The target is a histidine kinase from Eubacteriales, possibly a single domain of it.

Target sequence: MREDKSMLETLEQWGCETEKTMERFLDDKEFYQECYDLFIGGEGLEHLKCELDEGRITDAFVNAHGMKGTASNLGLVPIANILSKIVEPLRAGKTDGVMEQYDQLCEIWKKYATLCKNN

Starting nanobody (VHH), numbered sequentially along the chain: QVQLQESGGGLVQPGGSLRLSCAASGFTFSRRAKRWYRQAPGEEREFVAFIQSSGGTTNYADSVKGRFTISRDNGKNTLYLQMNSLKPEDTAVYFCVAADLGVKISWGQGTQVTVSS

All structures and binding outcomes here are computed predictions, and none has been measured.

The first candidate carries R35M, in the binder's CDR1, and is predicted to bind worse than the starting design. The mutation trades a positively charged side chain for a neutral, hydrophobic one. Neither version settles into a reliable position on the target, so there are no contacts to explain the difference.

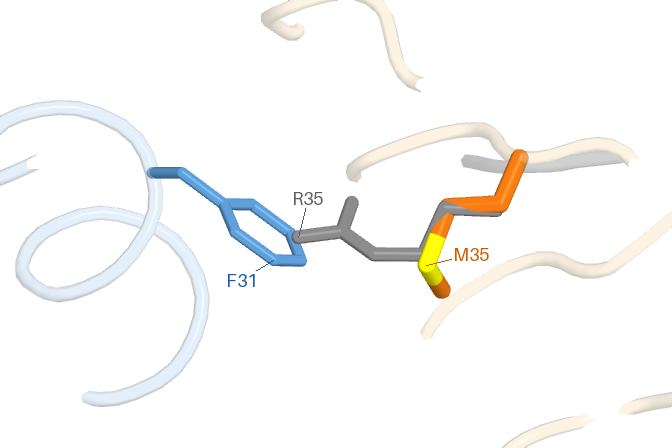
R35M near the target's Phe31, with the old binder laid onto the new pose; in the close-ups the old side chain is gray, the new one orange and target residues blue. Dashes in these pictures mark polar contacts in a single prediction; the description keeps to bonds found in a majority of the models.

With S54R, in CDR2, predicted affinity rises. The model now places the binder with confidence, and the long side chain of Arg54 rests against Asn119 at the target's C-terminus. Its extra reach may help the binder settle, although a contact at the tip of a chain is a thin explanation for a whole interface taking shape. This candidate becomes the running best.

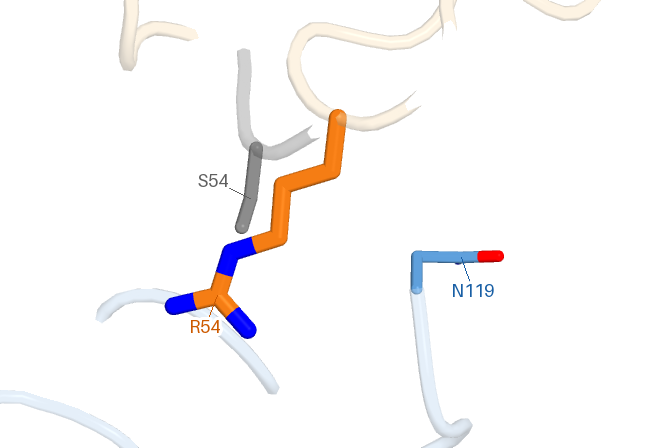
S54R with the target's Asn119.

Next come R35K in CDR1, R54Q in CDR2 and G102S in CDR3, which together are expected to reduce affinity greatly. In the running best, the binder's Arg35 forms salt bridges with the target's Asp28 and Glu34, hydrogen-bonds to the backbone of Glu30 and lies against Phe31. The binder's Arg54 touches Asn119, and its Gly102 makes a backbone hydrogen bond to Asn73. After the mutations, no dependable pose remains. Lysine keeps the charge of arginine but lacks its flat guanidinium group, which can bond in several directions at once. That is a plausible cost, but the blame cannot be divided among the mutations, and all are dropped.

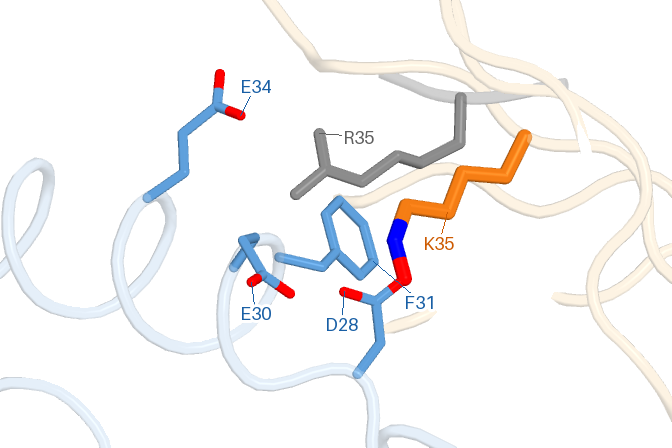
R35K with the target's Asp28, Glu30, Phe31 and Glu34.

S53T, in CDR2, leaves predicted affinity about the same. Serine and threonine both hydrogen-bond to the target's Glu34 through backbone and side chain. The hydroxyl group they share seems to be what counts, with the extra methyl tolerated but adding nothing evident. Ser53 stays.

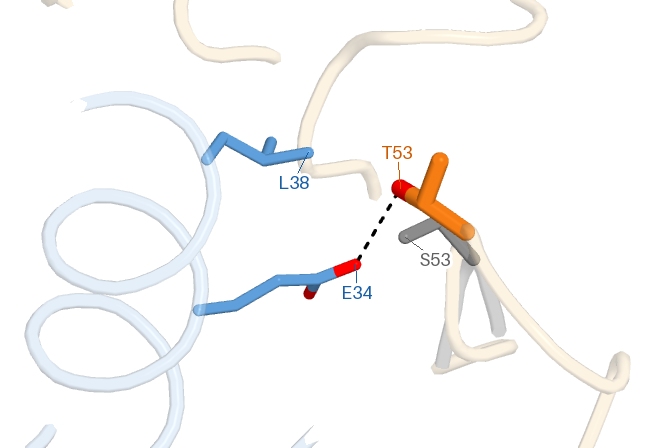
S53T with the target's Glu34 and Leu38.

The CDR3 mutation A99R is predicted to weaken binding sharply. The binder's Ala99 sits against the ring of the target's Phe31, whereas the arginine version cannot be placed with confidence. A snug, nonpolar spot probably has no room for a long, charged side chain, and the alanine is kept.

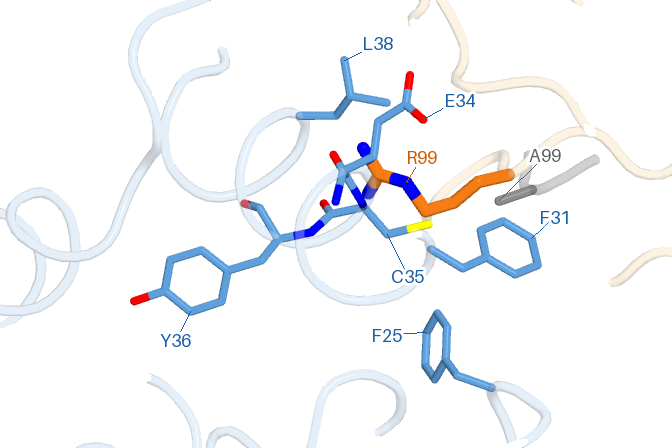
A99R laid onto the earlier design's pose, with target residues including Phe25, Phe31, Glu34 and Cys35.

V103M, also in CDR3, ranks far higher than the running best. The binder's Val103 lies against the target's Phe25, Cys35, Thr70 and Leu74, a largely hydrophobic patch formed by neighboring helices. Methionine keeps Cys35, Thr70 and Leu74 but lets go of Phe25, while elsewhere the binder's Asn59 gains a hydrogen bond to the target's Glu30. The benefit may lie in the quality of the fit: a flexible, unbranched side chain can follow a surface that short, branched valine cannot. Met103 is carried forward.

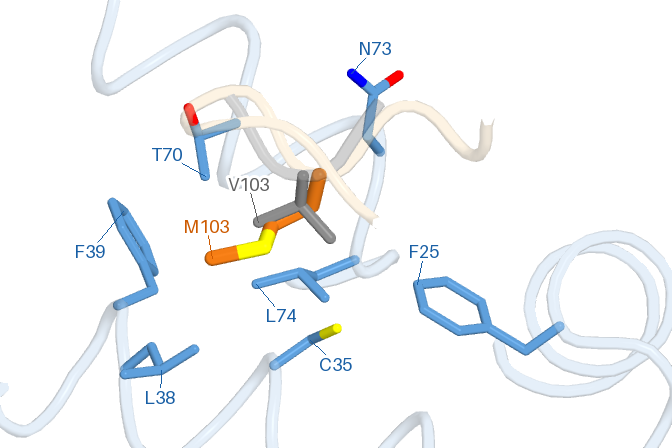
V103M with target residues including Phe25, Cys35, Thr70 and Leu74.

Predicted affinity falls with A33V, in CDR1. The binder's Ala33 nestles against the target's Phe31 and Glu34. Valine keeps these neighbors and reaches Cys35 as well, but the hydrogen bond from the binder's Asn59 to Glu30 disappears. The added bulk may nudge the binder out of its preferred seat, so Ala33 remains.

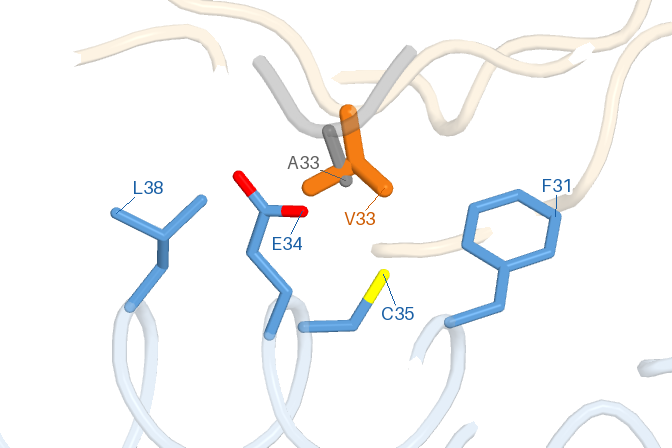
A33V with the target's Phe31, Glu34, Cys35 and Leu38.

The candidate with R35H is expected to bind far worse. In the running best, the binder's Arg35 pairs with the target's Glu34, bonds to the backbone of Glu30 and leans on Phe31. With histidine, the binder has no well-defined place on the target. Histidine is shorter and mostly uncharged at neutral pH, so it probably cannot do the same work. This mutation stands alone, making it direct evidence for keeping Arg35, and it agrees with the methionine and lysine candidates.

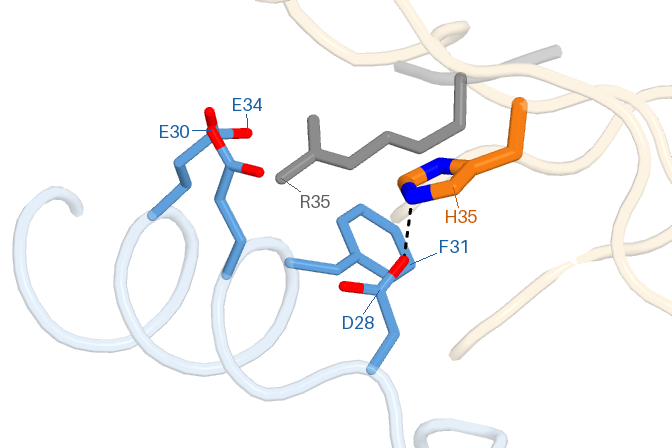
R35H with the target's Asp28, Glu30, Phe31 and Glu34.

Combining T28V in CDR1 with G102Y and K104E in CDR3 is predicted to strengthen binding. The binder's position 28 has no lasting contact in either form, and position 104 only grazes the target's Asn73 whichever charge it bears. Tyr102 preserves the backbone hydrogen bond to Asn73 and adds packing against the target's Gly66. A glycine in a helix leaves an open surface that an aromatic ring can cover, which makes the tyrosine an appealing explanation. No candidate isolates it, however, so the credit belongs to the set, and all three mutations enter the running best.

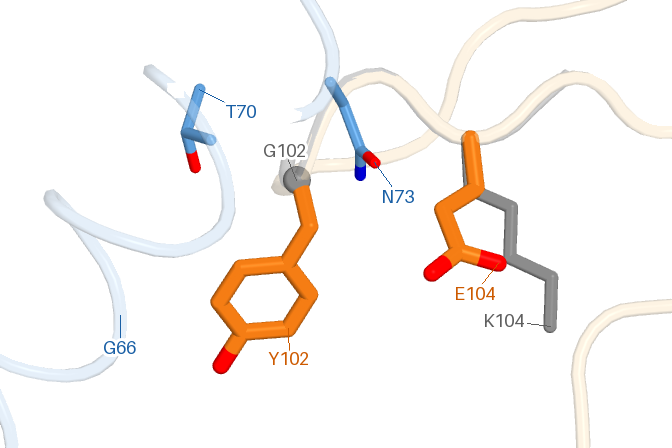
G102Y and K104E with the target's Gly66, Thr70 and Asn73.

A33L is expected to reduce affinity by a large margin. Leucine extends beyond the alanine's partners, the target's Phe31 and Glu34, to Cys35 and Leu38, and the binder's Val97 picks up Leu26. Meanwhile, the binder's Arg35 loses its bond to the backbone of Glu30, Phe50 comes away from Glu30, and Gln52 leaves Glu34. Taken with the valine result, this suggests that a larger side chain at position 33 acts as a wedge, gaining local contact while disturbing the surrounding interface. The alanine is retained.

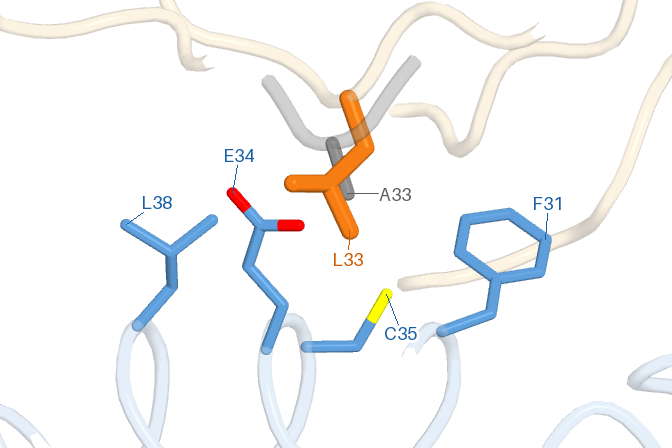
A33L with the target's Phe31, Glu34, Cys35 and Leu38.

K34V, in CDR1, ranks about level with the running best. Although it lies between the binder's Ala33 and Arg35, neither side chain engages the target consistently. The binder's Gln52 slips off the target's Glu34 with no evident penalty. The mutation is not adopted.

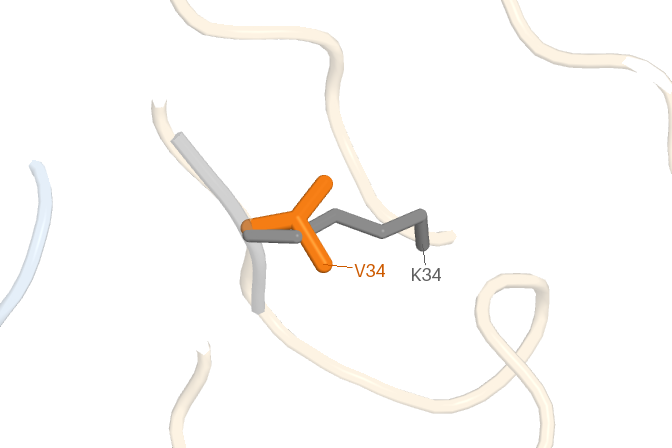
K34V, with no target residue close enough to be drawn.

For R31L, another CDR1 mutation, the prediction is weaker binding. The binder's Arg31 only brushes the target's Leu38, and leucine makes no stable contact. Further away, the binder's Val97 gains Leu26 and Met103 gains Leu38, but Arg35 and Phe50 lose their hold on Glu30, and Gln52 loses Glu34. These losses match those seen with A33L, suggesting that even a peripheral residue can affect how the binder sits. Arg31 stays.

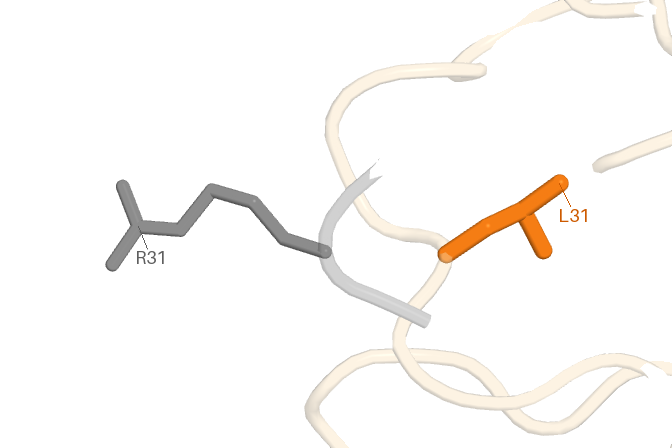
R31L, with the old binder laid onto the new pose and no target residue near enough to be drawn.

Introducing G55D into CDR2 makes no appreciable difference to predicted affinity. Neither glycine nor aspartate holds a contact with the target. The hydrogen bond between the binder's Asn59 and the target's Glu30 is lost, so losing that bond is not always costly in the model. The running best keeps its glycine.

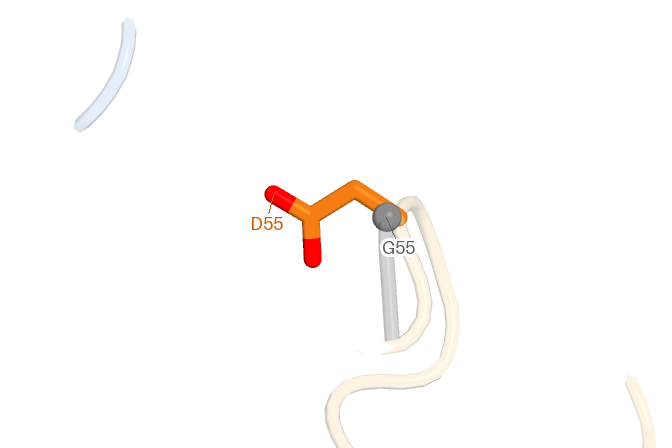
G55D, with no target residue within drawing range.

L101E, in CDR3, is expected to enhance affinity. Both leucine and glutamate make only glancing contact with the target's Thr70, so the contacts do not explain the gain. A charged side chain may simply suit a position that is probably exposed to water. Glu101 joins the running best.

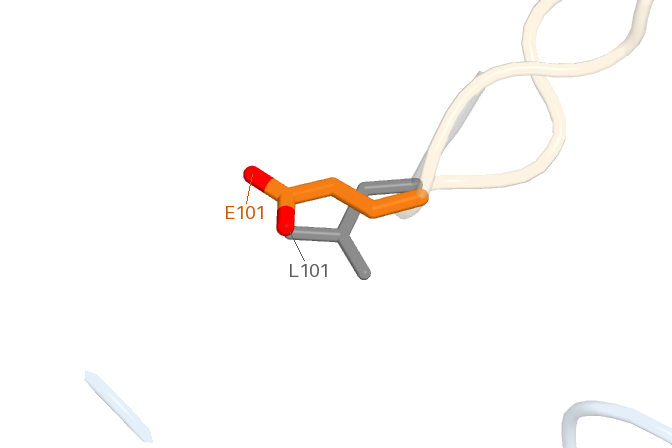
L101E, with no target residue close enough to be shown.

With N59T, in CDR2, the candidate ranks lower. The binder's Asn59 hydrogen-bonds to the target's Glu30, whereas the shorter threonine hardly reaches it, and the binder's Gln52 also parts from Glu34. Each of these contacts has been lost before without a clear penalty, so the cost may come from losing them together or from threonine's own fit. Asn59 is kept.

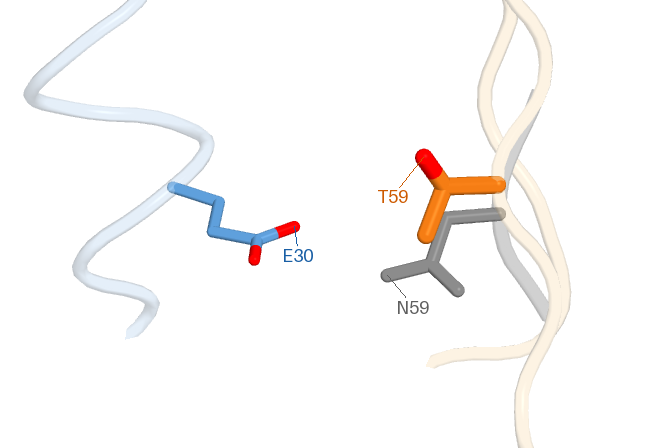
N59T with the target's Glu30.

F29E and R31L in CDR1, made together with Q52R in CDR2, are predicted to weaken binding. The binder's position 29 has no regular contact before or after, and position 31 loses its light touch on the target's Leu38. Arg52 might seem a natural partner for the target's Glu34, yet it merely skims the residue that glutamine packs against. The binder's Arg45 and Val97 gain contact with Leu26, while Ser53 loses a hydrogen bond to Glu34 and Asn59 loses its bond to Glu30. R31L is already unfavorable on its own, so the effects of the other mutations remain unresolved. None is carried forward.

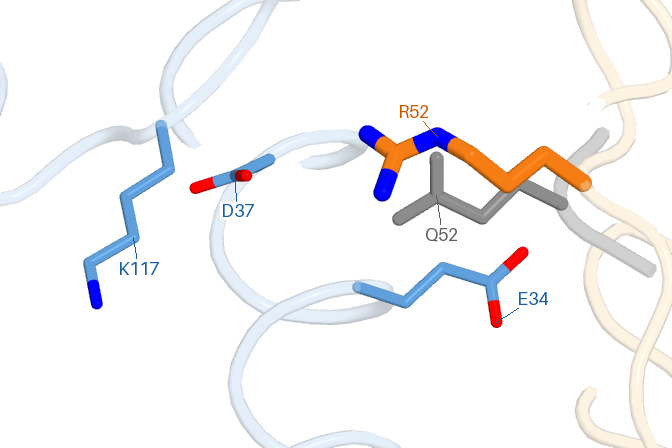
Q52R with the target's Glu34, Asp37 and Lys117.

The best design overall is the L101E candidate, which carries T28V, S54R, L101E, G102Y, V103M and K104E. It ranks far higher than the starting design, and its interface is predicted with confidence.

Final sequence: QVQLQESGGGLVQPGGSLRLSCAASGFVFSRRAKRWYRQAPGEEREFVAFIQSRGGTTNYADSVKGRFTISRDNGKNTLYLQMNSLKPEDTAVYFCVAADEYMEISWGQGTQVTVSS

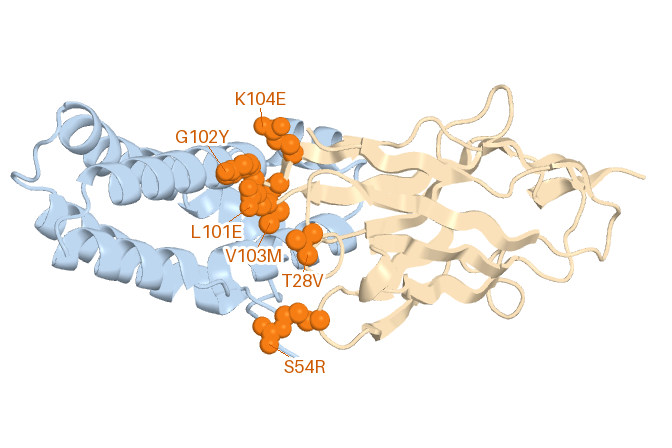
The final complex, with the target pale blue, the binder pale orange and the side chains that differ from the start shown as orange spheres.

The predictions favor a binder that covers the target's Phe31 closely while satisfying the acidic residues around it. Arginine at binder position 35 serves both needs, lying against Phe31 and bonding to Glu34 and the backbone of Glu30. Small alanines at 33 and 99 fit against Phe31, joined by the hydrophobic Val97 and Ile105. Around this center, the binder's Ser53 offers a hydroxyl to Glu34, Gln52 packs beside it, and Asn59 and Phe50 meet Glu30. From the framework, Tyr37 bonds to the target's Asp28 and, with Trp107, covers Leu26, although these framework positions are not varied here.

In CDR3, the model prefers flexible, hydrophobic methionine at 103 against the target's Cys35, Thr70 and Leu74. It also favors glutamate at 101 and, as part of a set, tyrosine at 102 over the target's Gly66. Arg54 is favored over serine, even though it has no steady contact in the final complex.

The predictions argue against replacing the binder's Arg35, enlarging Ala33, putting a long, charged residue at 99, or exchanging Arg31 for leucine or Asn59 for threonine. New hydrophobic contacts are not expected to pay off when they come at the expense of the binder's hold on the target's Glu30 and Glu34.